User: The target is the GST C-terminal domain of the Escherichia coli disulfide-bond oxidoreductase YfcG.

Target sequence: ETRERAATLQWLFWQVGGLGPMLGQNHHFNHAAPQTIPYAIERYQVETQRLYHVLNKRLENSPWLGGENYSIADIACWPWVNAWTRQRIDLAMYPAVKNWHERIRSRPATGQALLKAQLGDERSDS

Starting minibinder: SAEERARRYRRFARLFVEMYKAYAAERGEPVDLEELEEDAEDLLEAAERLGVAEEILGPSAVEMIRAVLEVLEERRRQ

Backbone model:
Amino acid sequence: ETRERAATLQWLFWQVGGLGPMLGQNHHFNHAAPQTIPYAIERYQVETQRLYHVLNKRLENSPWLGGENYSIADIACWPWVNAWTRQRIDLAMYPAVKNWHERIRSRPATGQALLKAQLGDERSDS
Amino acid sequence: SAEERARRYRRFARLFVEMYKAYAAERGEPVDLEELEEDAEDLLEAAERLGVAEEILGPSAVEMIRAVLEVLEERRRQ
Repeated sequence: ETRERAATLQWLFWQVGGLGPMLGQNHHFNHAAPQTIPYAIERYQVETQRLYHVLNKRLENSPWLGGENYSIADIACWPWVNAWTRQRIDLAMYPAVKNWHERIRSRPATGQALLKAQLGDERSDS
Repeated sequence: SAEERARRYRRFARLFVEMYKAYAAERGEPVDLEELEEDAEDLLEAAERLGVAEEILGPSAVEMIRAVLEVLEERRRQ
């Protein structure tokens, strides 16, 4: 449907321009930076929480990010949310995101994708 | 470091590509990674030509698009 396609594209661009970049910064200052910088850690934690709130609000009103159907918008966002523990996020605070994450995680195809991606990572790192 | 960040983005990109493939398979549709690659290349080229990639997409978004392209290139060489 045209409305559903528009929503899918909007959330895909939200991932590319917002979710990915900011969660990447969260990861950097928590796990990769050569120094601990408390101000930066806290600043990006606040921004990460804001993005999870936006995501949670959407998923309270829609079963999938693009609408009634699982789509590329969900696929683009899920890898970033799947790193929630390393982002110091308590998913229990975002129940709709938690439910959405679990629904995608439990799909057999997701399990296969995780395995294949891990094998590719190991080959690339050698 | 820049190398560590690129490796991190490549891990996310690889998972995205594998989930994309699995999604097409679930629908009984042929996997069209060439179309995904073309779309990513077109977006990156347009952003670079117009000088707007970093202003509109941000450096991290451009880095993610490049990581997807790198993953697709690895697959082709194999």

All structures and effects here are computed predictions, with no experimental confirmation.

What does Y9M+A40F do to the binder?

Reply: Binder Tyr9 rests on target Trp80, while Ala40 has no steady contact. The variant ranks better and becomes the running best. Met9 still meets Trp80 and Phe40 finds no stable partner, so the contacts don't explain the gain.

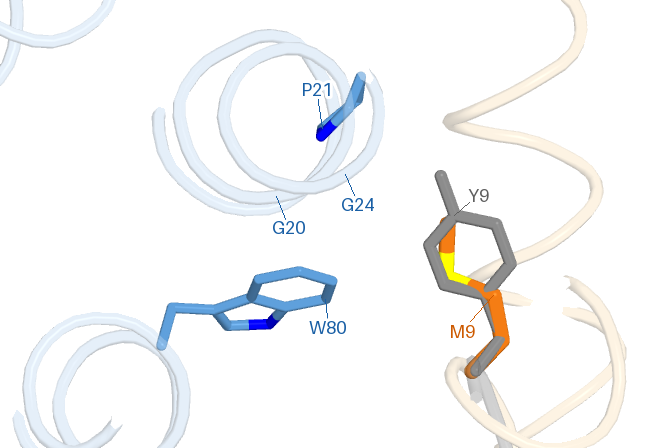
Y9M near target Pro21 and Trp80, with the old side chain gray, the new one orange and target residues blue. The close-ups each come from a single predicted structure, whose polar contacts are dashed; the discussion ignores those that don't recur across predictions.

User: What about S60P?

Reply: Ser60, in the binder's third helix, touches target Pro21. Predicted affinity holds level, so serine stays. Proline reaches the same partner, which may be why little changes.

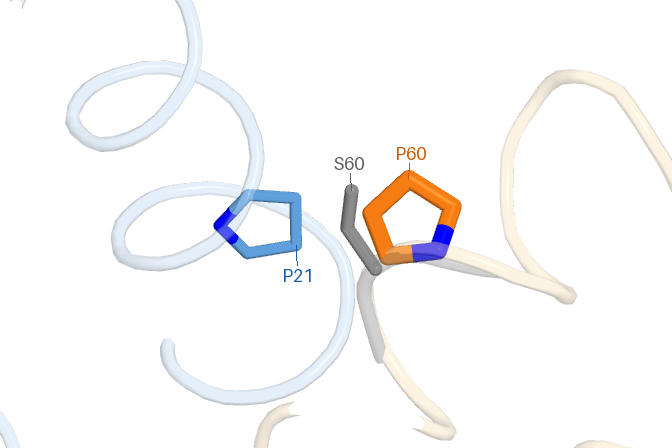
S60P beside target Pro21.

User: And F12Y+E18R+M19D+Y23L?

Reply: Along the binder's first helix, Phe12 meets target Pro79, Trp80 and Ala83, and Glu18 meets Ala113, Lys116 and Ala117. Met19 covers target Ile75, Trp78, Pro79 and Ala113, and Tyr23 lies against Tyr70 and Ile75. The predicted loss is large, and the set is dropped. The binder can no longer be placed reliably. Putting charged Asp19 into a nonpolar patch is a plausible cause, though it isn't isolated.

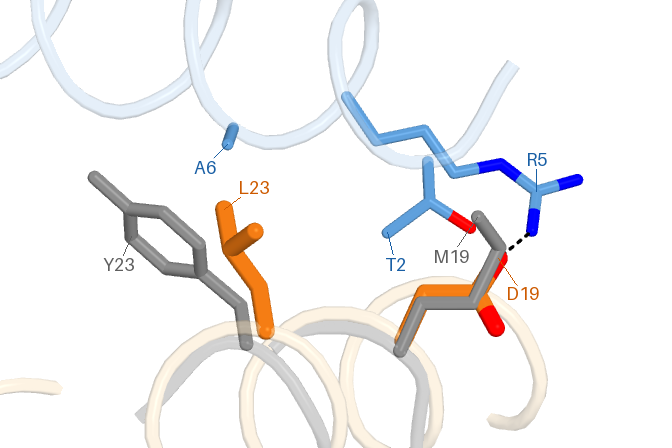
M19D and Y23L near target Thr2, Arg5 and Ala6, with the old binder laid onto the new pose.

User: How does F12Y+Y23R+M64Q fare?

Reply: Binder Phe12 and Tyr23 sit as just described, and Met64 touches target Trp80. Predicted affinity rises sharply, making this the running best. Tyr12 stays on target Pro79 and Trp80, Arg23 hydrogen-bonds to the target's Tyr70 backbone, and Gln64 bonds to its Gln15 and Trp80. These polar links may help, but no single mutation can take the credit.

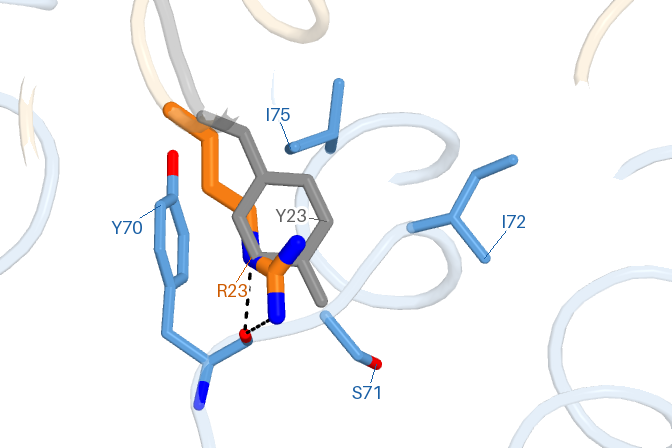
Y23R among target Tyr70, Ser71, Ile72 and Ile75.

User: What happens with L33Y+S60L?

Reply: Binder Leu33 has no lasting contact, and Ser60 touches target Pro21. The pair is expected to enhance affinity and is kept. Tyr33 also lacks a partner, while Leu60 spans target Pro21 and Gln25, so its longer reach may contribute.

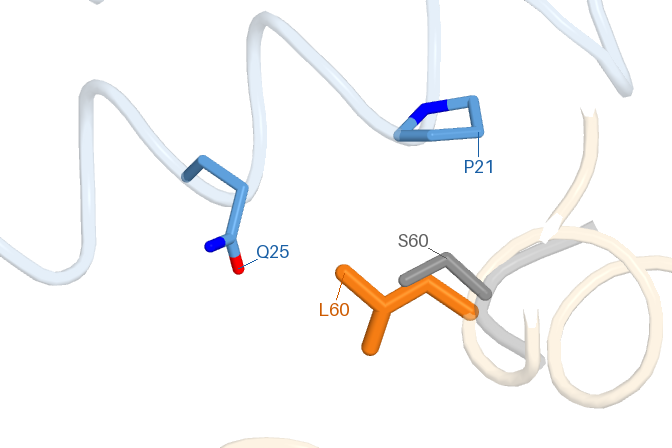
S60L with target Pro21 and Gln25.

User: Does R7K matter?

Reply: Binder Arg7 only grazes target Asp125. The ranking hardly moves, and arginine stays. Lys7 forms a salt bridge with Asp125, perhaps worth little because water competes for both charges.

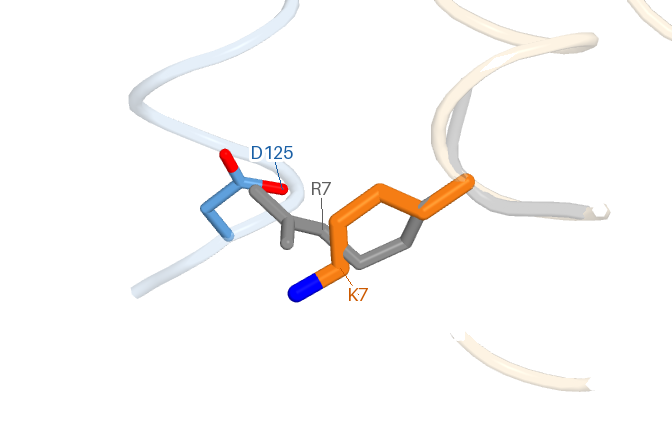
R7K beside target Asp125.

User: What about Q64M?

Reply: Binder Gln64 hydrogen-bonds to target Gln15, Trp80 and the Val16 backbone. Predicted affinity is about the same, so glutamine remains. Methionine lies against target Val16, Gly20, Pro21 and Trp80, apparently trading hydrogen bonds for comparable nonpolar contact. This suggests the earlier large gain owes more to binder positions 12 or 23.

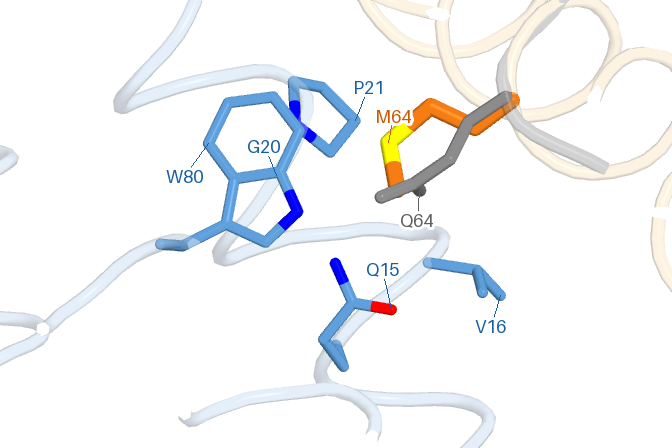
Q64M amid target Gln15, Val16, Gly20, Pro21 and Trp80.

User: And R11N+L15F+D39W+Q64M?

Reply: Binder Arg11 touches target Asp121, and Leu15 nestles among target Pro79, Ala113, Leu114 and Ala117. Asp39 pairs with target Arg5, and Gln64 bonds as before. The variant ranks worse and is set aside. Asn11 shifts to target Ala117 and Leu119, and Phe15 and Trp39 spread more widely, but Met64 only skims the target. Salt bridges from binder positions 39 and 14 disappear, possibly outweighing the added contact.

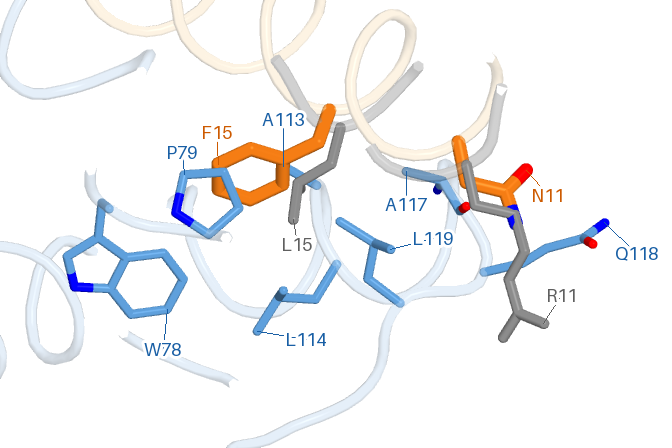
L15F and R11N near target Trp78, Pro79, Leu114, Ala117 and Leu119.

User: What does L43H do?

Reply: Leu43, in the binder's second helix, sits on target Leu12, Phe13 and Val16. Predicted affinity falls, so leucine stays. Histidine bonds to the target's Leu9 backbone but loses Val16. Its polar ring probably suits this greasy patch less well.

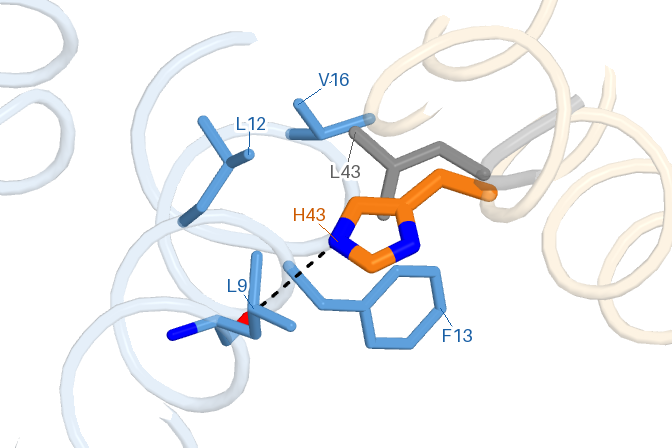
L43H against target Leu9, Leu12, Phe13 and Val16.

User: How about L15V+F40P+I56R?

Reply: Binder Leu15 occupies its pocket around target Ala113, Phe40 now touches target Leu12, and Ile56 has no regular partner. This ranks far worse and is discarded. Val15 loses Ala113, and neither Pro40 nor Arg56 holds a contact. Proline may disrupt the second helix and valine may underfill the pocket, but their effects can't be separated.

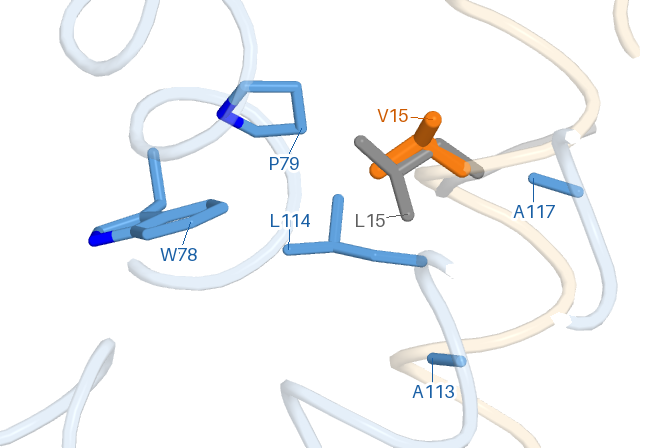
L15V among target Trp78, Pro79, Ala113, Leu114 and Ala117.

User: What comes of F16L?

Reply: Binder Phe16 lies on target Ile72, Ile75 and Ala76. There is a predicted gain, and the mutation joins the running best. Leu16 keeps Ile72 and Ala76, while binder Tyr12 gains hydrogen bonds to target Gln15 and the Ala76 backbone. The smaller side chain may let its neighbor settle into place.

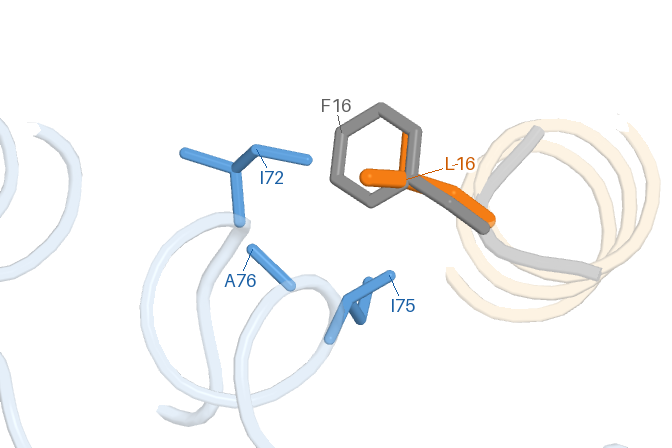
F16L with target Ile72, Ile75 and Ala76.

User: And E35A+A46L?

Reply: Binder Glu35 forms a salt bridge with target Arg5, and Ala46 touches target Phe13. The variant ranks about level, and neither mutation is kept. Ala35 gives up the bridge and Leu46 still meets Phe13. Contacts gained and lost elsewhere may cancel out.

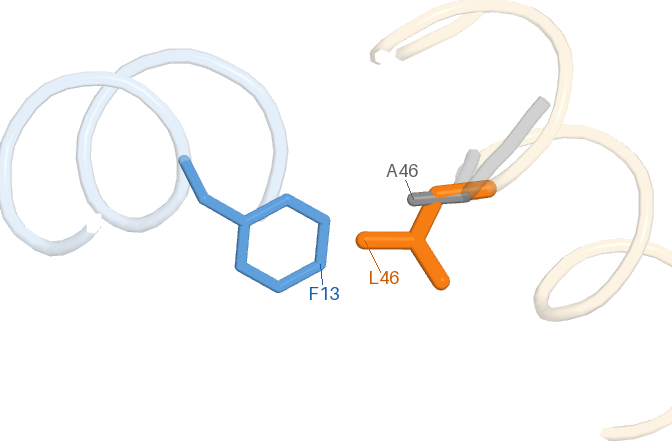
A46L beside target Phe13.

User: What about A47V+I56V+G58R?

Reply: Binder Ala47 brushes target Phe13, Ile56 skims target Gln25 and Tyr44, and Gly58 has no steady partner. Predicted affinity rises, and all three carry forward. Val47 makes fuller contact with Phe13, while Val56 and Arg58 hold none with the target. Better coverage of the ring could contribute, as could steadying the helix by replacing glycine.

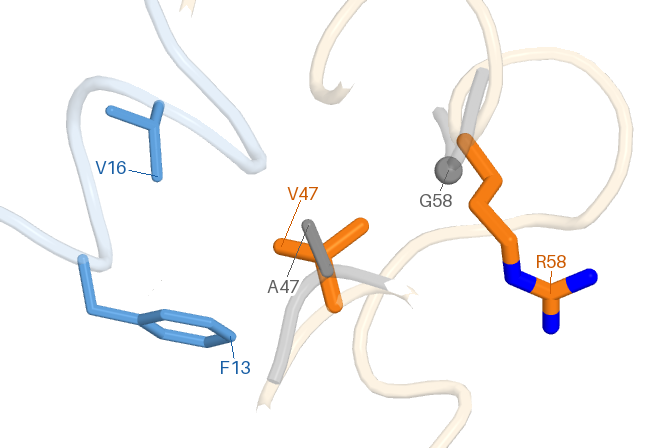
A47V and G58R with target Phe13 and Val16.

User: How does R23M+A61L compare?

Reply: Binder Arg23 bonds to the target's Tyr70 backbone and lies along Tyr70, Ser71 and Ile75. Ala61 lightly touches target Val16, Gly17 and Pro21. The pair is expected to reduce affinity and is dropped. Met23 keeps the neighbors but cannot donate the bond, and Leu61 presses on Gly17 and Pro21. Either the lost bond or the extra bulk may be responsible, although binder Arg27 picks up a bond to the same backbone.

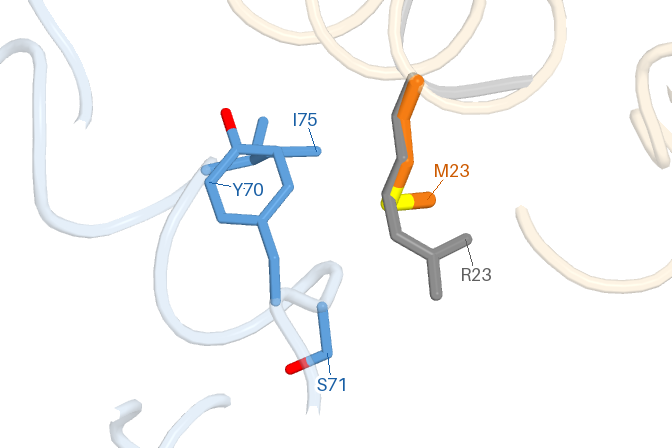
R23M beside target Tyr70, Ser71 and Ile75.

User: What does R11K do?

Reply: Binder Arg11 forms a salt bridge with target Asp121. Predicted affinity is essentially unchanged, so the running best stands. Lys11 still touches Asp121 but bridges to target Asp125, seemingly an even exchange.

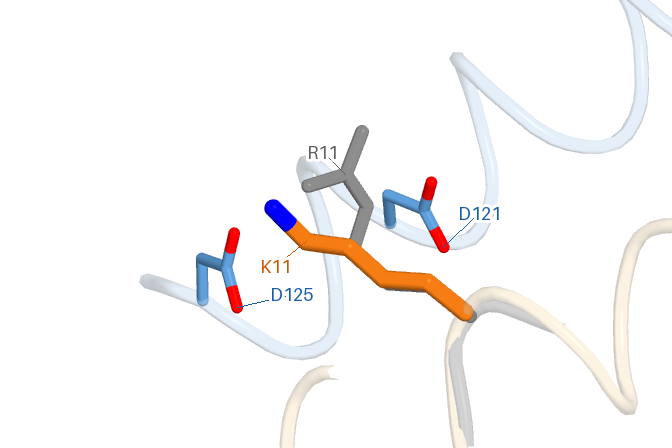
R11K with target Asp121 and Asp125.

User: And A25E+A53S+V62I+L72V?

Reply: Of these binder residues, only Ala53, in a loop, has even a faint contact, with target Gly17. The variant ranks slightly better and is kept. None of the new side chains engages the target consistently. Binder Val52 now meets Gly17, but the contacts offer no clear explanation.

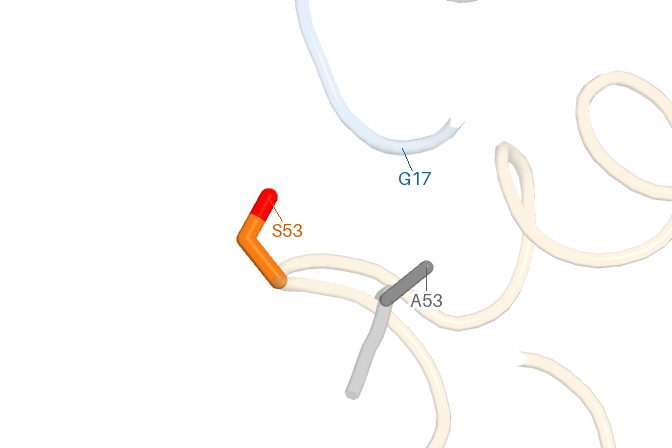
A53S near target Gly17.

User: What happens with R8T?

Reply: Binder Arg8 leans on target His27. No real change in affinity is predicted, and arginine is retained. Thr8 loses the contact, suggesting that it contributes little or that binder Arg7 compensates through new links to target Asp121 and Asp125.

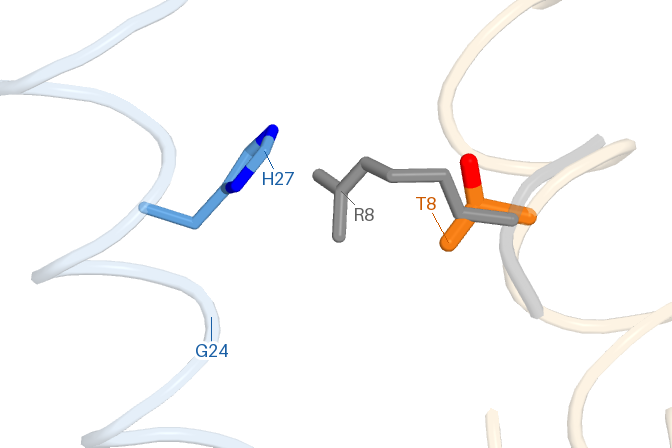
R8T near target Gly24 and His27.

User: Which design ranks best overall?

Reply: It is the one carrying Y9M+F12Y+F16L+Y23R+A25E+L33Y+A40F+A47V+A53S+I56V+G58R+S60L+V62I+M64Q+L72V. It ranks far better than the start, and its interface is confidently predicted.

Final sequence: SAEERARRMRRYARLLVEMYKARAEERGEPVDYEELEEDFEDLLEAVERLGVSEEVLRPLAIEQIRAVLEVVEERRRQ

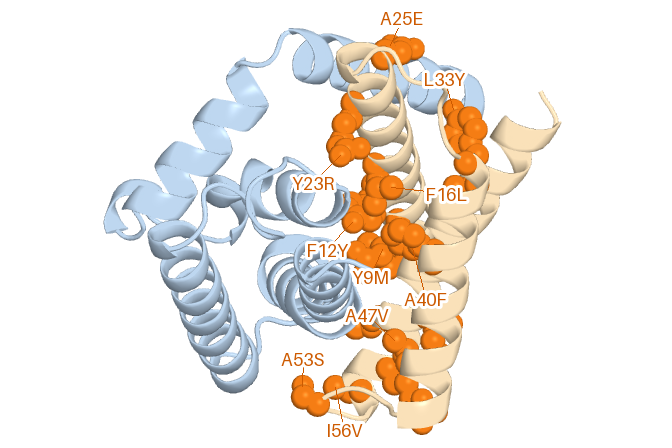
The whole final complex, with the target pale blue, the binder pale orange and side chains that differ from the start as orange spheres.

User: What does this target want from a binder?

Reply: The predictions favor a first helix with moderately sized nonpolar residues, Leu15, Leu16 and Met19, against the target surface around Ile72, Ile75, Pro79 and Ala113. Flanking them, they favor side chains that both make close contact and donate hydrogen bonds: Tyr12 toward target Gln15 and Ala76, and Arg23 toward the target's Tyr70 backbone.

On the second helix, nonpolar Phe40 and Leu43 cover the patch around target Leu12, Phe13 and Val16. On the third, Leu60 covers target Pro21 and Gln25, and position 64 accepts glutamine or methionine. Around the edge, binder Arg14 pairs with target Asp121, Glu26 with target Arg107, and Glu35 and Asp39 with target Arg5, while binder positions 7, 8 and 11 tolerate the swaps tried.

The predictions disfavor histidine at binder position 43. Less certainly, since these mutations come in groups, they argue against a charge at 19, a smaller or bulkier residue at 15, a purely nonpolar one at 23 and proline at 40. Extra contacts alone do not reliably raise predicted affinity.